# Nanobody substitutions against a D-alanine--poly(phosphoribitol) ligase subunit

The target was D-alanine--poly(phosphoribitol) ligase subunit 2 from Burkholderiales.

Target sequence: MTTPAEIEQQLIALIQSAILKKVDPEVPLLESGLLDSVAAVELMLAIESRFGCTVPITEAQEHLYSVRTLTDFVVANAA

Starting nanobody, numbered sequentially along the chain: QVQLQESGGGLVQAGGSLRLSCAVSGSISSNIVLGWYRQAPGKQREFVASIFSDGRTNYRDSVKGRFTISRDNAKNTVYLQMNSLKPEDTAVYYCNAILIGRRGIEDLSSYWGQGTQVTVSS

Computed backbone of the complex, before any changes:
């Protein structure tokens, strides 16, 4: 069974490999410019592939705000 | 706005191959992500593969090495080459497009085709 802490670490690894920079869980990914729109969509698809949950496109900005908010979404919605 | 038309589904024996096509028409921006999803009876629709305008691809782990997504930008067509098919690949396959508008993440649009049946017999 995957814990929230394990999900967060998996998301950190996924995002860091995509942007090639270390990421603090609280950092605003979109507002800081660490994650551009194409990378954000790629991340949404990777999450669906890995965790089986879909980030609604109308809520993408909300859930992709930071690693922490994304972790909360995955914890709540993972199959 | 955007219309998607799948073709190429059918019945095939396990170990066989199929190639799905999806024609994309309508008002298309250069920032489009094309992909394939599938849904078996009684199951949730699941991601299969995606391809970005720069050619980067993503695959569901269970299809990596067997399926290849590709696109022909001149024809606005996306393909899914499915090799080494297994009975568990049986599903309706849906083409999907995500358009990224000028406002980026605040301006995403998603479009779906009507689906094409793939049946893999043992």
């Amino acid at each position: 069974m995957t814990t929230p802490a394990e999900i967060e670490q998996q998301l950190i690894a996924l995002i860091q490999s995509a942007i090639l920079k270390k990421v603090d869980p609280e950092v605003p990914l979109l507002e800081s410019g660490l994650l551009d729109s194409v990378a954000a969509v790629e991340l949404m698809l990777a999450i669906e592939s890995r965790f089986g949950c879909t980030v609604p496109i109308t809520e993408a900005q909300e859930h992709l705000y930071s690693v922490r908010t994304l972790t909360d979404f995955v914890v709540a919605n993972a199959a | 706005q955007v219309q998607l038309q799948e073709s190429g589904g059918g019945l095939v024996q396990a170990g066989g191959s199929l190639r799905l096509s999806c024609a994309v028409s309508g008002s298309i921006s250069s920032n489009i992500v094309l992909g394939w999803y599938r849904q078996a009876p009684g199951k949730q629709r699941e991601f299969v593969a995606s391809i970005f305008s720069d050619g980067r691809t993503n695959y569901r782990d269970s299809v990596k090495g067997r399926f290849t997504i590709s696109r022909d930008n001149a024809k606005n067509t996306v393909y899914l080459q499915m090799n080494s098919l297994k009975p568990e690949d049986t599903a309706v396959y849906y083409c999907n497009a995500i358009l990224i508008g000028r406002r980026g993440i605040e301006d995403l649009s998603s479009y779906w085709g009507q689906g094409t049946q793939v049946t893999v017999s043992s």

All structures and effects described here were predicted by computation, and none was measured.

1. R56I+N58D+L108F ranked far worse than the starting design, which remained the reference (the best design so far). In CDR2, R56 had formed a salt bridge with target E42, while N58 grazed E42 and L45. In CDR3, L108 had rested against target V41, M44 and I57. The variant had no reliable pose, so its contacts were unknown. Removing a positive charge and adding a negative one near E42 may have been costly, as may the bulkier phenylalanine.

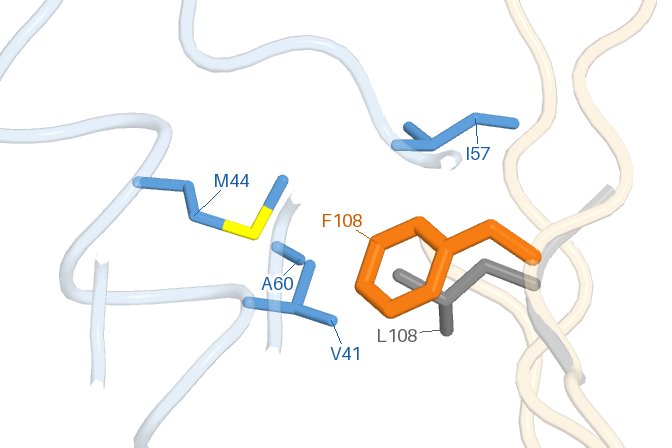
L108F laid onto the earlier design's pose near target V41, M44, I57 and A60, with the old side chain gray, the new one orange and target residues blue. Dashes in these pictures mark polar contacts in a single prediction; the text follows the consensus of the predictions, so the two can differ.

2. For R56Q+G104P, the predicted effect was strongly negative, and the reference was kept. Glutamine can form hydrogen bonds but lacks the charge that paired R56 with target E42. Proline restricts the backbone where the flexible CDR3 residue G104 had brushed target S37. Either change could explain why the variant could not be placed with confidence.

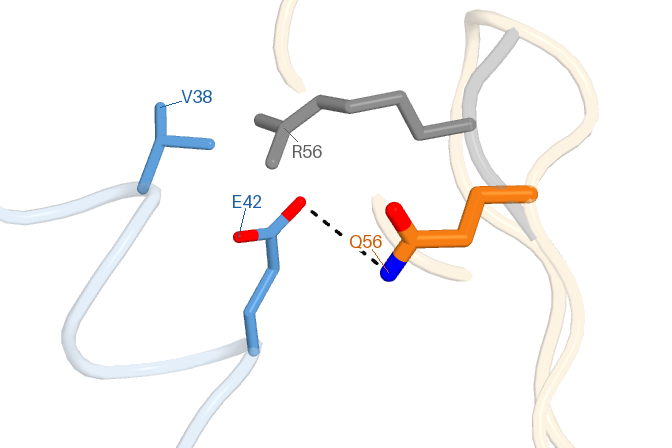
R56Q beside target V38 and E42.

3. S50D+S110N was predicted to be severely damaging and was discarded. Both serines had lain at the margin of contact, S50 of CDR2 by target L45 and S110 of CDR3 by target I57. No dependable pose emerged. A carboxylate beside a hydrophobic leucine is a plausible liability, although the substitutions were not separated.

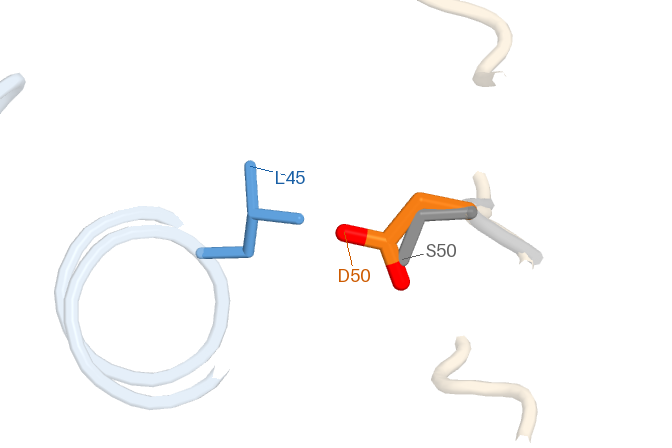
S50D laid onto the earlier design's pose near target L45.

4. I100V+G104S+S109D, all in CDR3, ranked worse and left the reference in place. I100 had lain against target S37, V38 and V41, whereas G104 and S109 only skimmed target S37 and I57, respectively. The new pose was uncertain. The shorter valine may have covered the target's valines less well, or aspartate may have been unwelcome near I57.

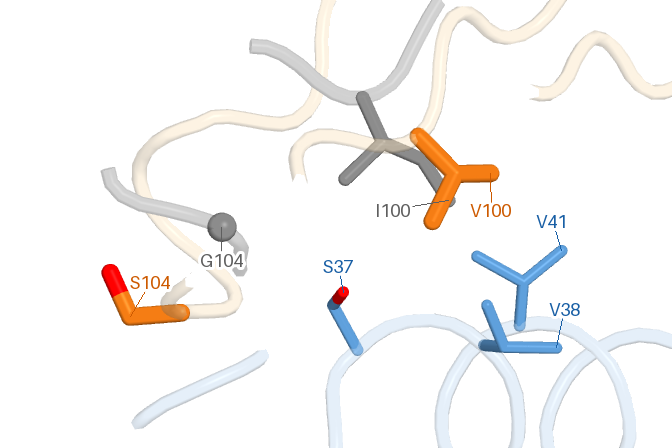
I100V+G104S with target S37, V38 and V41.

5. The predicted effect of I100N+G104N was strongly negative, so neither substitution was retained. Asparagine put a polar amide where I100 had covered target V38 and V41, and also replaced the flexible glycine near target S37. Lost hydrophobic packing was a reasonable suspect, but there was no trustworthy pose in which to check it.

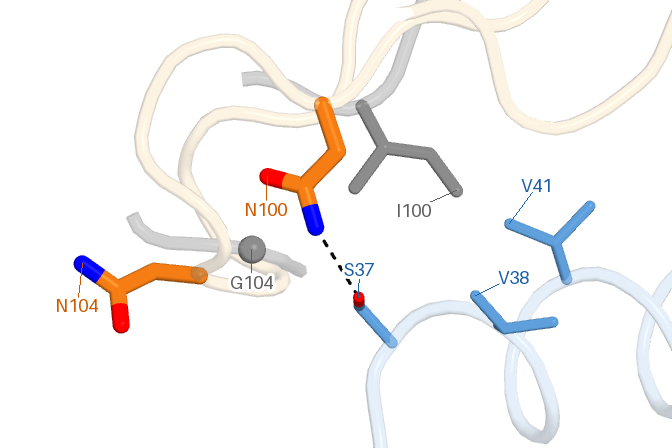
I100N+G104N near target S37, V38 and V41.

6. V33F+R102S ranked better and became the reference. In CDR1, V33 had scarcely reached target V41 and L45, but the phenylalanine ring spread across V38, V41, E42 and L45. Binder F52 meanwhile lost contact with V41, E42 and L45, so the new ring largely took over surface that was already covered. Position 102 in CDR3 had no persistent target contact before or after. The gain could not be assigned to either substitution alone.

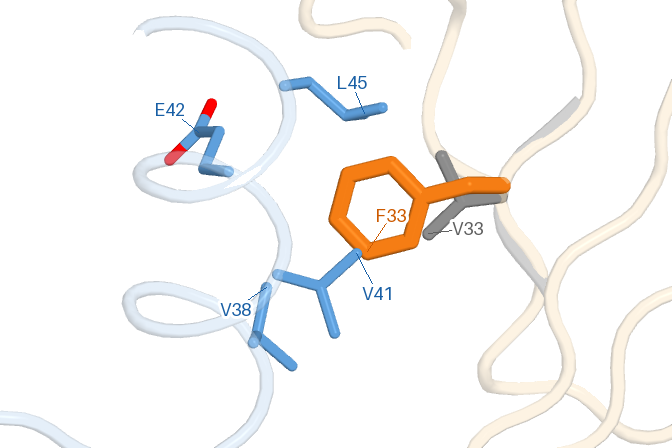
V33F against target V38, V41, E42 and L45.

7. R56S+E106D ranked far below the reference and was dropped. Serine could not reproduce the salt bridge from R56 to target E42. Aspartate shortened the CDR3 side chain that had leaned on and hydrogen-bonded to target Q61. The pose was again unreliable, as in each earlier variant lacking R56, which strengthened the suspicion that the charge pair mattered.

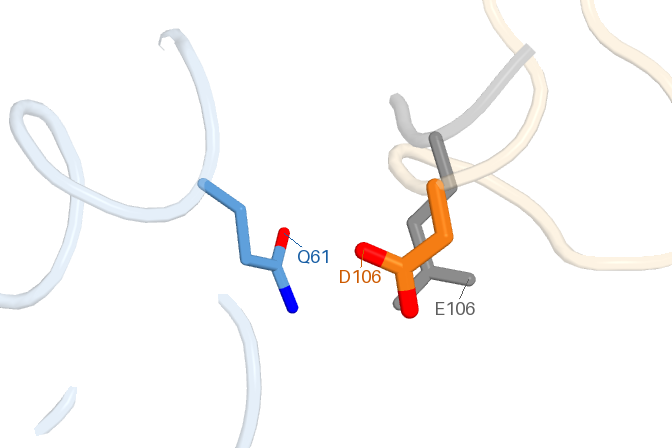
E106D next to target Q61.

8. F33V+L34M+G104S was predicted to be tolerated, with about the same rank, and the reference stood. Back as valine, position 33 only grazed target V41 and L45, while binder F52 regained E42 and L45 but lost V38. Position 34 in CDR1 stayed clear of the target, and S104 barely reached target S37. Binder S102 gained a backbone hydrogen bond to S37, while I100 lost that residue and F47 lost L45. F33 therefore appeared replaceable in this setting, perhaps because F52 compensated.

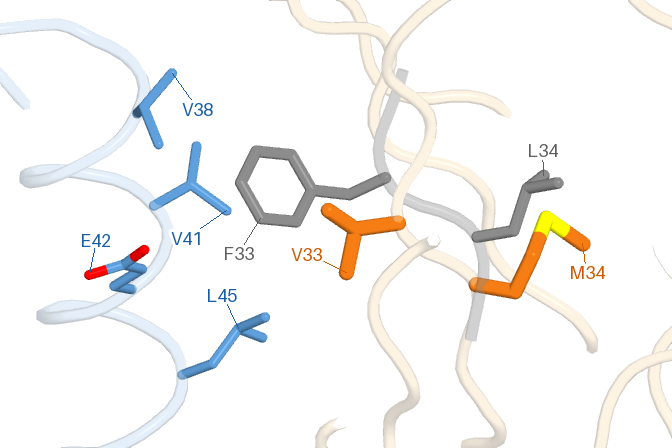
F33V+L34M with target V38, V41, E42 and L45.

9. R103S+I105V, both in CDR3, was predicted to be advantageous and was carried forward. I105 had made a backbone hydrogen bond to target S37 and touched A40, A60 and Q61. The smaller V105 lost that bond and A40, but nestled among target L30, S37, A60 and Q61. Position 103 had no lasting contact in either form. Elsewhere, binder F52 shifted from target V38 to E42 and L45, F47 lost L45, I98 lost V41, and D54 came near the like-charged E42. These mixed changes did not clearly explain the gain.

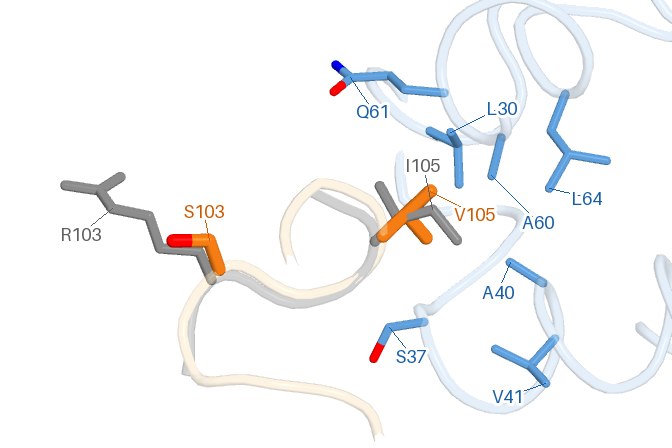
I105V+R103S with target residues including L30, S37, A40, A60 and Q61.

10. The predicted effect of Y59T+G104S was neutral, and the reference was unchanged. Position 59 in CDR2 kept its backbone hydrogen bond to target S49, suggesting that this bond did not need the tyrosine ring. S104, like glycine, only brushed target S37. Binder N58 gained a hydrogen bond to target E42, while binder F33, F47 and F52 rearranged their contacts over V38, E42 and L45 without net benefit.

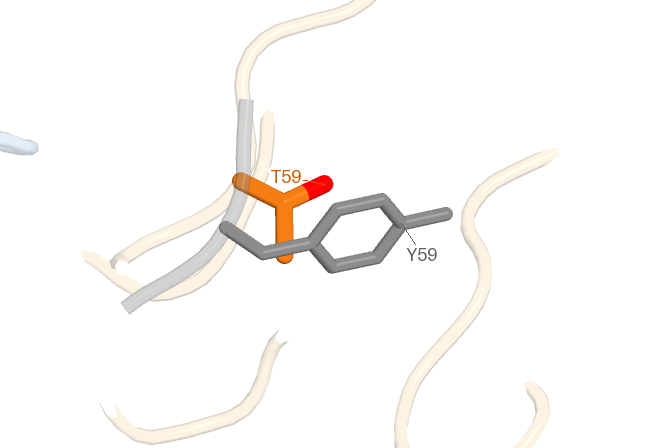
Y59T, with no target residue close enough to be drawn.

11. I32N+N58I+Y59T ranked better, giving a new reference. N58 had rested against target S49, whereas I58 lay against L45 and E42, where a hydrophobic side chain can meet the leucine and the glutamate's aliphatic stem. Position 59 lost its backbone bond to S49, and position 32 in CDR1 remained out of steady contact. Binder F52 moved from E42 and L45 to V38, F47 and I98 recovered L45 and V41, respectively, and D54 no longer sat close to E42. N58I offered the most direct explanation, though it was not tested alone.

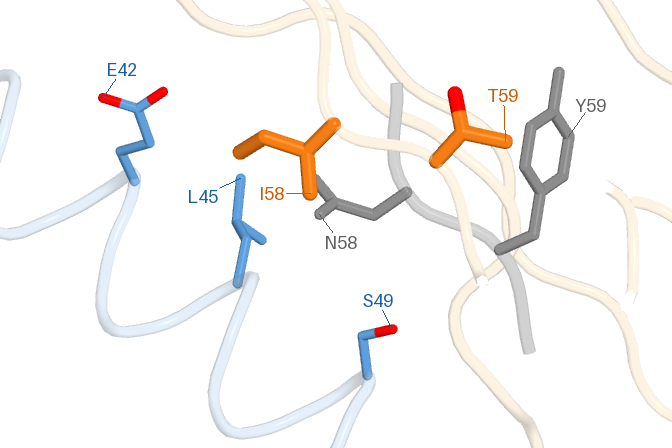
N58I+Y59T near target E42, L45 and S49.

12. I28L+G104S+E106A ranked level with the reference and did not replace it. Alanine gave up the packing and hydrogen bond of E106 with target Q61. Position 28 in CDR1 made no steady contact, and S104 stayed marginal to target S37. Binder S102 and S103 gained backbone hydrogen bonds to S37, while F33 lost V38 and I100 lost S37. The Q61 bond was thus either dispensable or offset, which pointed more toward R56S as the problem in variant 7.

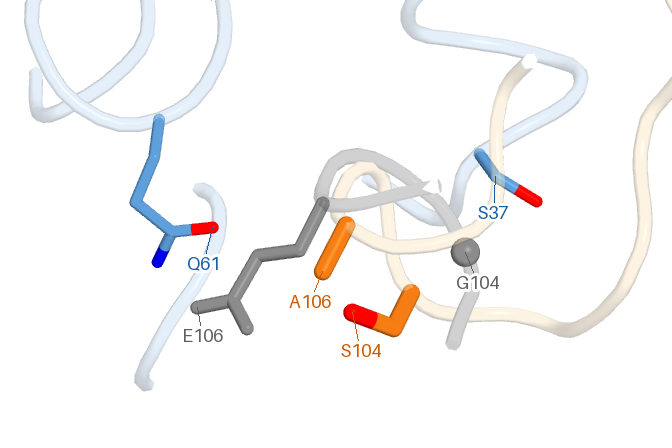
E106A+G104S with target S37 and Q61.

13. For I100L+S110Q, the predicted effect was negative, and the reference was retained. Leucine kept contact with target S37 and V38 but lost V41, and binder E106 lost its hydrogen bond to target Q61. Q110, like serine, hardly touched target I57. Since leucine and isoleucine differ in branching rather than size, the result suggested that shape mattered at position 100 as well as hydrophobicity.

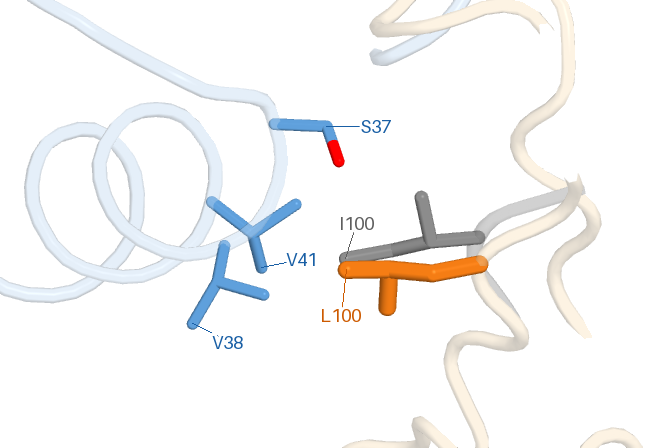
I100L against target S37, V38 and V41.

14. R56L+G104P was predicted to be highly damaging and was not adopted. Leucine removed the charge facing target E42, proline stiffened the loop near target S37, and no credible pose resulted. The outcome echoed variant 2, but both variants changed the same positions, so the lost salt bridge could not be distinguished from the backbone restriction.

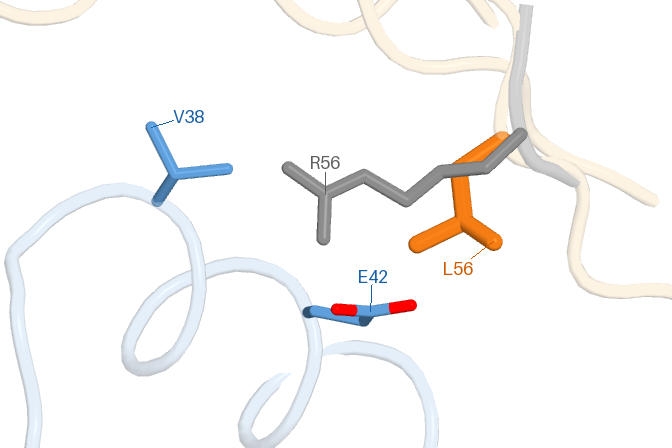
R56L laid onto the earlier design's pose near target V38 and E42.

15. L34M+G104S+V105I made no appreciable difference to the ranking, so the reference held. I105 kept target A60 and Q61 but lacked the valine's contacts with L30 and S37. M34 stayed off the target, and S104 only skimmed S37. Binder S102 and S103 again made backbone hydrogen bonds to S37, and R56 added packing against E42. In exchange, F33 lost V38, I100 lost S37 and E106 lost its bond to Q61. Either branched side chain seemed acceptable at position 105.

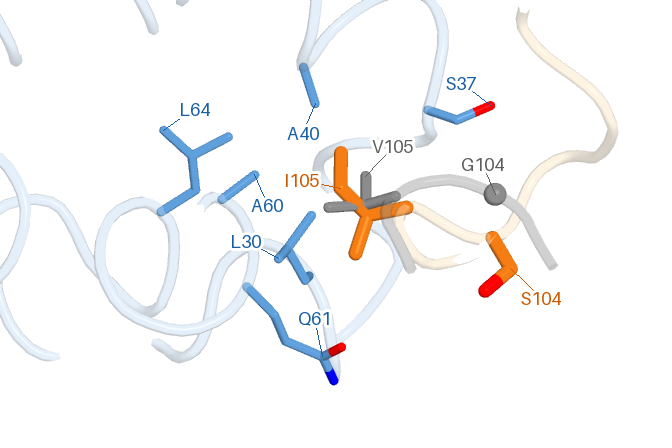
V105I+G104S with target residues including L30, S37, A60 and Q61.

16. I98L+S110N, both in CDR3, ranked worse and was set aside. L98 touched target V41 as isoleucine had, and N110 made fuller contact with target I57 than serine had, while binder V105 lost target A60. These small changes did not readily account for the decline, although a polar amide against I57 may have been a poor match.

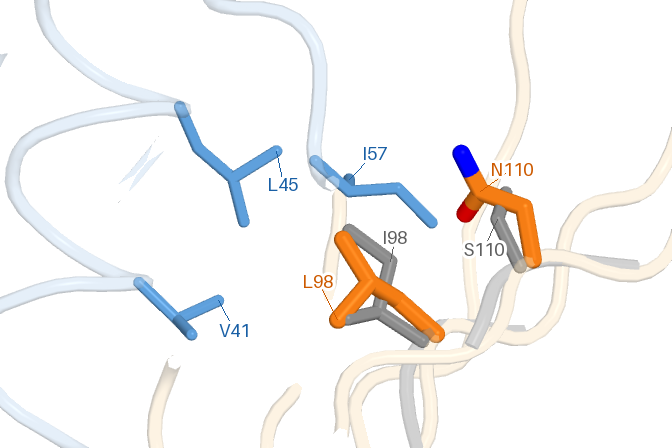
I98L+S110N near target V41, L45 and I57.

The best design overall was variant 11, carrying I32N+V33F+N58I+Y59T+R102S+R103S+I105V. It ranked far better than the start, and its predicted interface was of moderate confidence.

Final sequence: QVQLQESGGGLVQAGGSLRLSCAVSGSISSNNFLGWYRQAPGKQREFVASIFSDGRTITRDSVKGRFTISRDNAKNTVYLQMNSLKPEDTAVYYCNAILIGSSGVEDLSSYWGQGTQVTVSS

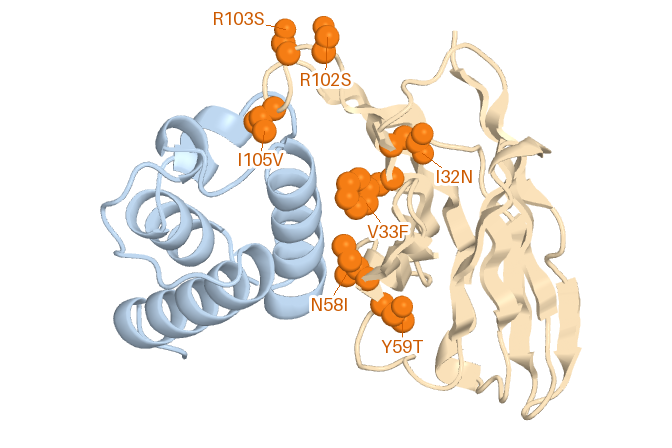
The whole final complex, with the target pale blue, the binder pale orange and the side chains that differ from the start as orange spheres.

The predictions favored hydrophobic coverage of the target's helical surface at V38, V41, M44 and L45. Binder F33, F47, F52, I58, I98, I100 and L108 supplied it, although valine was tolerated at position 33. Isoleucine was preferred at 98 and 100, and valine or isoleucine suited position 105, beside target A60 and Q61.

Among polar contacts, the predictions most favored a positive side chain at binder position 56 opposite target E42: every variant lacking R56 ranked far worse, though each carried other substitutions. Framework Y37 hydrogen-bonded to target E48 but was never varied, and the bond from binder E106 to target Q61 appeared optional. Serines at 102 and 103 accompanied gains that their contacts did not explain.

The changes to avoid, all inferred from combined substitutions, were loss of R56, aspartate at binder positions 50, 58 or 109, and asparagine or glutamine at 110. At position 104, the predictions favored glycine or serine over proline or asparagine.